# Mutating a minibinder against an Aureimonas LuxR-type protein

The target was an HTH luxR-type domain-containing protein from Aureimonas.

Target sequence: MRKNLIPVLLQEHAAGQLDSLENIHRIGSKLALEESAHHNLWITDTSPADPLDFRSLGSVETMDVRGSLARLRDYPDQPFIRRDVIRPMLHVMANRTPTVFHLKATIQDHVAVYDKLIIQVGSYNVTLVQAYLVLRVFTEEQLAPREEQLLDLLASGYSAKEIGLLTKVSFRTVETQIAQLREKIGARNTAHAAAIGTARRLTRTNGERPDRAAGGGRGGT

Starting minibinder: MDYEQLKANMATLMRRFASEKDDGDFDREDLEFAVIAFYLTDGGGTVEELYDIAEEVLEEWREANR

The two are predicted to dock like this:
Amino acid sequence: MRKNLIPVLLQEHAAGQLDSLENIHRIGSKLALEESAHHNLWITDTSPADPLDFRSLGSVETMDVRGSLARLRDYPDQPFIRRDVIRPMLHVMANRTPTVFHLKATIQDHVAVYDKLIIQVGSYNVTLVQAYLVLRVFTEEQLAPREEQLLDLLASGYSAKEIGLLTKVSFRTVETQIAQLREKIGARNTAHAAAIGTARRLTRTNGERPDRAAGGGRGGT
Amino acid sequence: MDYEQLKANMATLMRRFASEKDDGDFDREDLEFAVIAFYLTDGGGTVEELYDIAEEVLEEWREANR
């Protein structure tokens, strides 16, 4: 069972326990030992005037206090750094209030749903990421038409029996087809396959992943 | 970025994730989740670099468990 660390970290902040790098490291290490949730606690030195010169100190547990990590300007994905890392940091620095961001991001062929808690402590920005869901999004080219149909029906909540009736295919054949689909997409079970189908459906609706081969001539919409 | 620091941080995250698994089993889906969760923090490396690092960490774990 994954524990929500946001309330815990907010309590530590309110109690004044996040008042130095040493205490942040101690608390972060304690939380990591007590928790096995999908989270990452990260520290950024925000003492430079230019946000692009902020330096990541890394995970609280393995933090290199000598600043061996690169400045934010040196990170490879600058659009992501400026929009999704720097902008939230500046918001919290300006309003001086711990803030939770409820986020969804598409990163290459994955959709992630996560919370980001940001706390500013002096010149240090403390960030907790708690990822709840990471799902692969498959393109039209990666799935045969029948596989796509099955995935869509599973995402709509139909059982194998209902799919058989709707598509005029025997229940046994549908079960075999679903098992083959699950193996192809790496789904642990049918519920996981339905989640993958839902993520694909939502990504297409948002236009974040065009799945048409002719999209190059139509990028001006 | 400092490769050794990125690797140490990734291994730390992966250890926390793996502690939820019997025998420390860590499949491809777990790897995918760890890489993306790490990327979401502050983008310390490209997704490709982070996969390479995570695979290296897994290889070291397998060697240690022989």

Every structure and outcome below reflects how a prediction model saw the interface, and none was measured in a laboratory.

## Round 1: I36W and D42G

With I36W and D42G together, predicted affinity rose sharply over the starting design. In the binder's second helix, Trp36 lay against the same target residues as the isoleucine had: Ile107, His110 and Val134. Its broad ring probably covered that largely nonpolar patch more fully.

In the loop after that helix, Asp42 had leaned on the target's Trp42 and hydrogen-bonded to it. Gly42 instead made a backbone hydrogen bond to the target's Tyr75, perhaps because losing the side chain let the loop settle differently. This round could not divide the credit between the mutations, and both were carried forward.

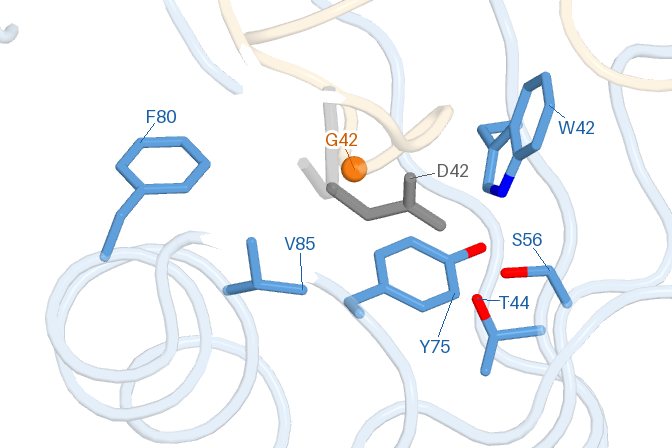
D42G near the target's Trp42 and Tyr75, with the old side chain in gray, the new residue in orange and target residues in blue. Here and below, any dashes link polar atoms that lie close in one sampled model; the discussion ignores those that don't recur across predictions.

## Round 2: T46V

T46V sent predicted affinity far below that of the best design so far. The binder's Thr46, in the loop before its third helix, had rested against the target's Pro76 and Asp77. With valine, the model could no longer place the binder reliably. The two side chains are nearly the same size, so the hydroxyl may have mattered, either by capping the helix or by offering a polar surface beside the aspartate. Threonine stayed.

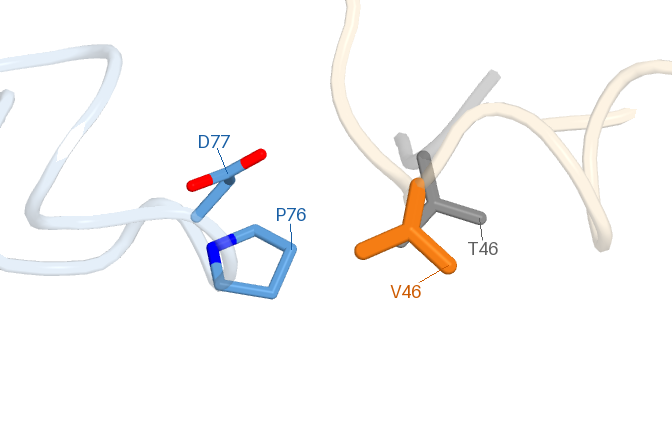
T46V shown with the target's Pro76 and Asp77.

## Round 3: F38L

Predicted affinity fell with F38L. Phe38, in the binder's second helix, had lain against Trp42 on a target strand, and leucine still reached that ring. The difference presumably lay in the quality of the contact, since a branched aliphatic group offers an indole less flat surface than a phenyl ring does. Phenylalanine was retained.

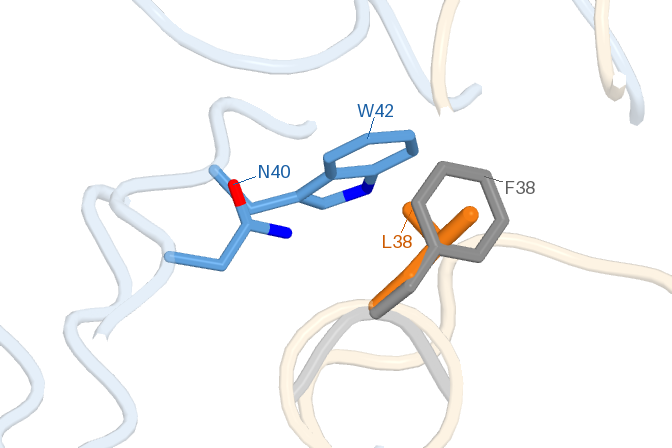
F38L beside the target's Asn40 and Trp42.

## Round 4: F38N

The mutation F38N brought a steep fall in predicted affinity. Asparagine only grazed the target's Asn40 and Trp42, and a hydrogen bond from the binder's Asp30 to the target's His38 also disappeared. A short, polar amide seemed a poor substitute for the phenyl ring against tryptophan, and the mutation was dropped.

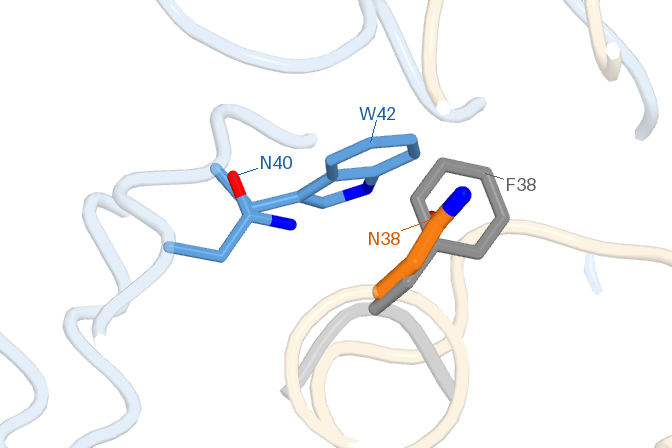
F38N with the target's Asn40 and Trp42.

## Round 5: L40E

With L40E, predicted affinity fell heavily. Leu40, on the binder's second helix, had nestled among the target's Phe80, Tyr114 and Val129, while its backbone hydrogen-bonded to the target's Lys116. The glutamate variant had no dependable binding geometry. Burying a carboxylate among those hydrophobic side chains would probably cost more than the nearby lysine could repay. Leucine remained.

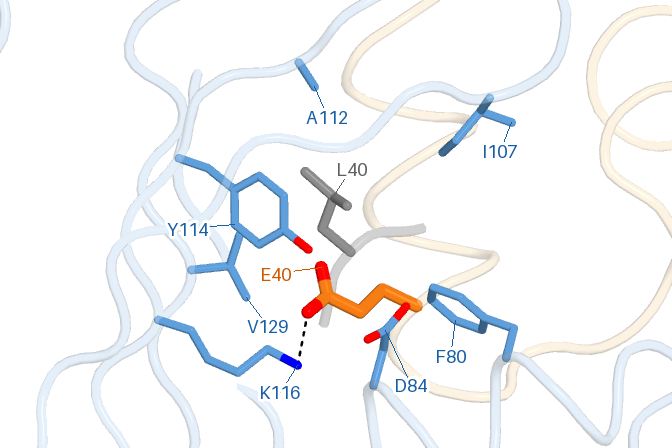
L40E among target residues including Phe80, Tyr114, Lys116 and Val129.

## Round 6: F38I

F38I lowered predicted affinity by a wide margin. Isoleucine lost the phenylalanine's contact with the target's Trp42 and merely brushed its Asn40. Elsewhere, the binder's Phe17 came away from the target's His39.

Hydrophobicity alone evidently did not suffice at position 38. Leucine had kept the tryptophan contact and suffered less than asparagine or isoleucine, which suggested that reaching the indole mattered and that an aromatic ring did it best. Phe38 stayed in place.

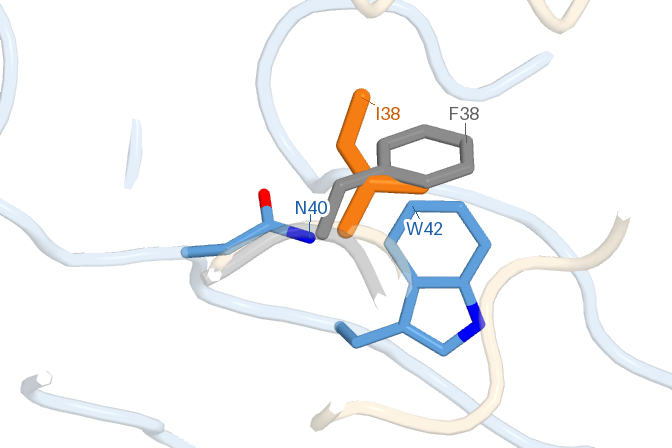
F38I next to the target's Asn40 and Trp42.

## Round 7: S19R

Predicted affinity rose with S19R. Ser19, in the binder's first helix, had made no lasting contact with the target. Arginine stretched across to lie along the target's Leu33 and Ser36 and hydrogen-bonded to the backbone of Ala32 and Leu33, in a target helix. A long side chain tipped with hydrogen-bond donors suits exposed carbonyls, which plausibly explained the gain.

The binder's nearby Arg16 also picked up contacts with the target's Ser36, although a few others, including the bond from binder Asp30 to target His38, were lost. Arg19 joined the best design so far.

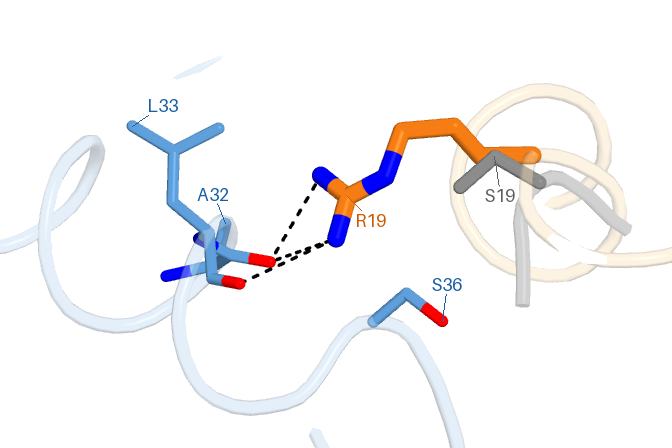
S19R alongside the target's Ala32, Leu33 and Ser36.

## Round 8: N9E and Y51S

Pairing N9E with Y51S produced a large fall in predicted affinity. In the binder's first helix, Asn9 had simply touched the target's Thr62. Glu9 did more, hydrogen-bonding to the target's Ser59 and Thr62 and contacting its Trp42 and Gly58. In the binder's third helix, however, Tyr51 had both packed against and hydrogen-bonded to the target's His110, and serine made no persistent contact. The binder's Arg16 also lost bonds to the target's Ser36 and His39.

Losing the tyrosine was a plausible cause, but neither mutation was tested alone, and the glutamate's extra contacts were no proof that it helped. Both were discarded.

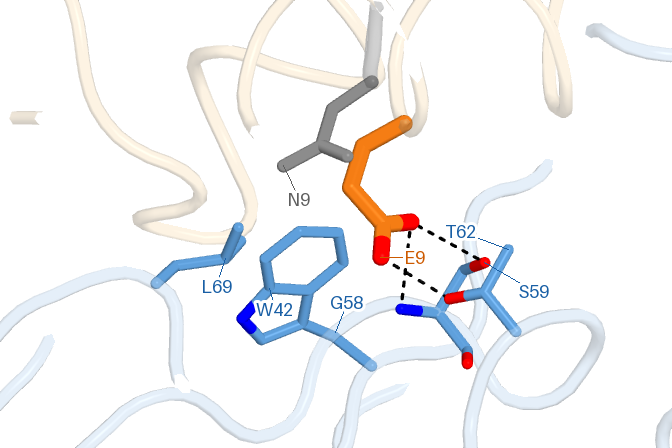
N9E with the target's Trp42, Gly58, Ser59, Thr62 and Leu69.

## Round 9: G45A

After G45A, predicted affinity was much lower. Gly45, in the loop between the binder's second and third helices, had only skimmed the target's Pro76 and Asp77, and alanine still skimmed Pro76. That small difference hardly explained the result. Glycine may have permitted a backbone turn that alanine strained, which would fit the more distant changes: the binder's Arg16 and Arg19 both stopped packing against the target's Ser36. Glycine was kept.

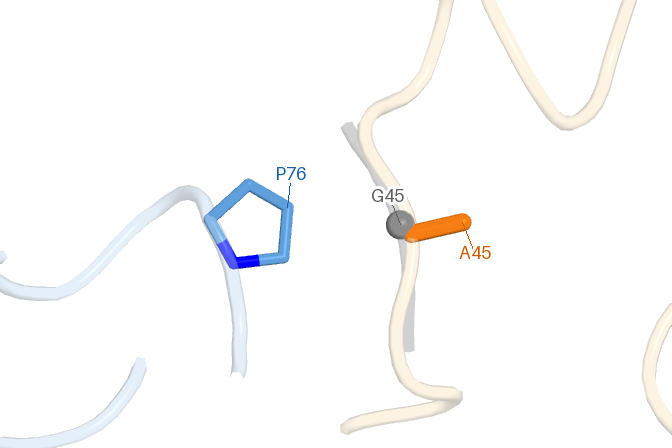
G45A near the target's Pro76.

## Round 10: T41S

T41S raised predicted affinity. At the end of the binder's second helix, Thr41 had hydrogen-bonded to the target's Asn40 and touched Asn40, Trp42 and Val129. Serine preserved the hydrogen bond and the packing against Asn40 and Val129, but no longer touched the tryptophan. Meanwhile, the backbone of the binder's Gly42 gained a hydrogen bond to that same Trp42. Removing a methyl group may have eased a tight spot while sparing the useful hydroxyl. Ser41 was carried forward.

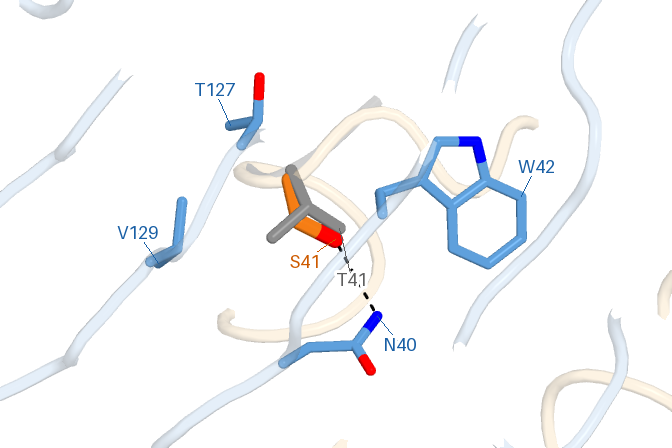
T41S with the target's Asn40, Trp42, Thr127 and Val129.

## Round 11: E29I

Predicted affinity held about level with E29I. Glu29, early in the binder's second helix, had formed a salt bridge with the target's Arg188. Isoleucine gave that up but lay against the target's Arg188 and His192, while the binder's Asp27 took over the charge pairing. This compensation may explain why the glutamate was dispensable. With no clear gain, the best design so far kept Glu29.

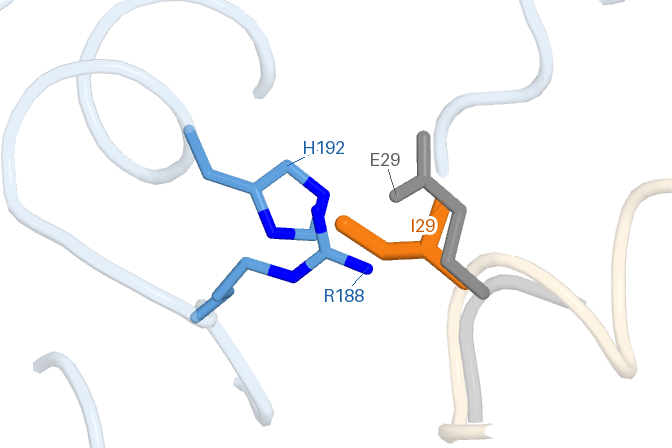
E29I beside the target's Arg188 and His192.

## Round 12: R16H and E29D

R16H and E29D together drove predicted affinity down sharply. Arg16, in the binder's first helix, had formed a salt bridge with the target's Glu61, hydrogen-bonded to its Ser36 and His39, and touched its Ala32. Histidine, shorter and mostly uncharged, retained only the Ala32 contact. The binder's Arg19 also lost its bonds to the target backbone.

Asp29, by contrast, preserved the salt bridge to the target's Arg188. The contacts therefore pointed toward position 16, although the paired test could not establish that. Neither mutation was kept.

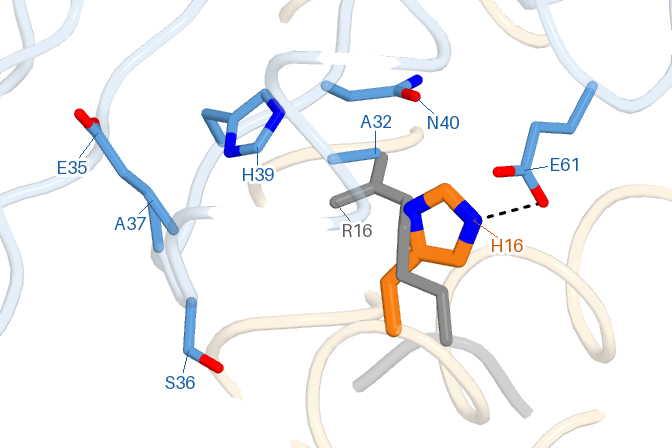
R16H among target residues including Ala32, Ser36, His39 and Glu61.

## Round 13: S41R

S41R caused a major fall in predicted affinity. The binder's Ser41 had fitted against the target's Asn40 and Val129, and with arginine the model found no convincing docked arrangement. Since serine had already outperformed threonine, the simplest reading was that this spot had little room, and far too little for a long, charged side chain. Serine stayed.

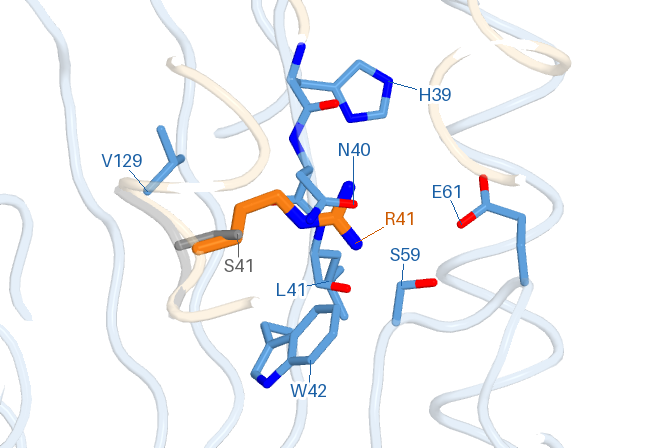
S41R laid onto the earlier design's pose, with target residues including Asn40, Trp42 and Val129.

## Round 14: W36I

Under W36I, which restored the starting residue, predicted affinity dropped steeply. Isoleucine still touched the target's Ile107, His110 and Val134, but missed Ala112, which the tryptophan also reached in the best design so far. Some contacts from the binder's first helix were lost as well.

This isolated one of the mutations from round 1: in the current background, the large ring mattered in its own right, probably by filling the patch better. The separate contribution of D42G remained unknown. Trp36 was retained.

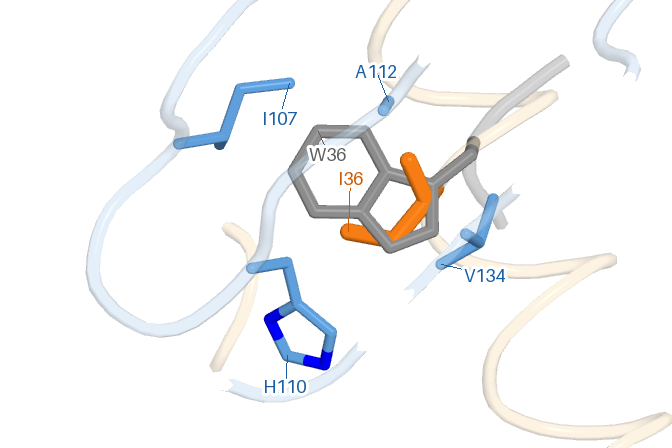
W36I against the target's Ile107, His110, Ala112 and Val134.

## Round 15: F17L

Predicted affinity fell a long way with F17L. Phe17, in the binder's first helix, had spanned the target's Ala37, His38 and His39, where a loop runs into a strand. Leucine reached only Ala37, and the binder's adjacent Arg16 lost its hold on the target's Ser36. The aromatic ring probably suited the histidines and helped seat this part of the helix, so it was kept.

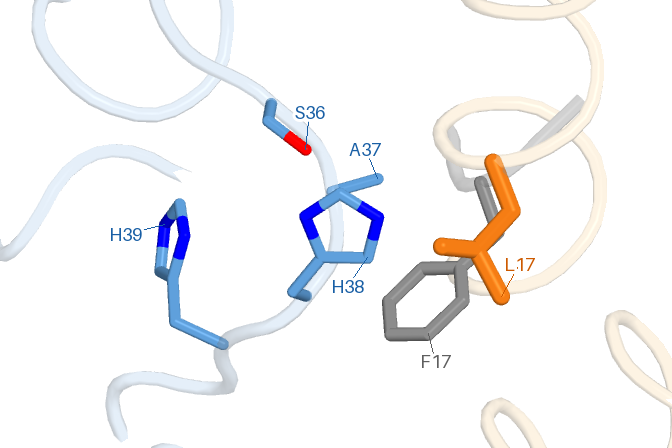
F17L with the target's Ser36, Ala37, His38 and His39.

## The best design

The best design overall came from round 10 and carried S19R, I36W, T41S and D42G. Its predicted affinity was far above that of the start, and its interface was modelled with confidence.

Final sequence: MDYEQLKANMATLMRRFAREKDDGDFDREDLEFAVWAFYLSGGGGTVEELYDIAEEVLEEWREANR

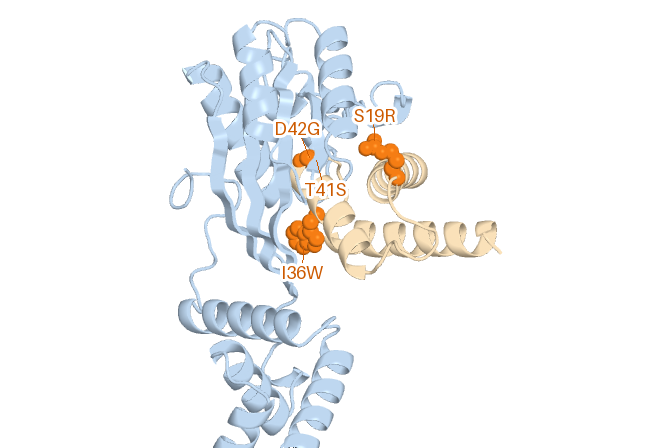
The whole final complex, with the target in pale blue, the binder in pale orange and side chains that differ from the start as orange spheres.

## What this target wants from a binder

The predictions favored large, nonpolar side chains along the binder's second helix: Trp36 over the target's Ile107, His110, Ala112 and Val134; Phe38 against its Trp42; and Leu40 among its Phe80, Tyr114 and Val129. The binder's Phe33 and Tyr39 also lay in the interface but were never varied. Position 41 did best with a small hydroxyl side chain facing the target's Asn40. In the following loop, Gly45 and Thr46 were preferred, and Gly42 bonded to the target through its backbone.

On the binder's first helix, the predictions favored aromatic Phe17 beside the target's His38 and His39, and Arg19 reaching the backbone of its Ala32 and Leu33. Binder Arg16, paired with target Glu61, and binder Tyr51, against target His110, looked worth preserving, although each was changed only alongside another mutation. Binder position 29 tolerated losing its charge.

The computed results argued against replacing the binder's aromatic rings at 17, 36 and 38 with smaller side chains, putting a negative charge at 40, adding bulk at 41, or assuming that conservative swaps at 45 and 46 would be harmless.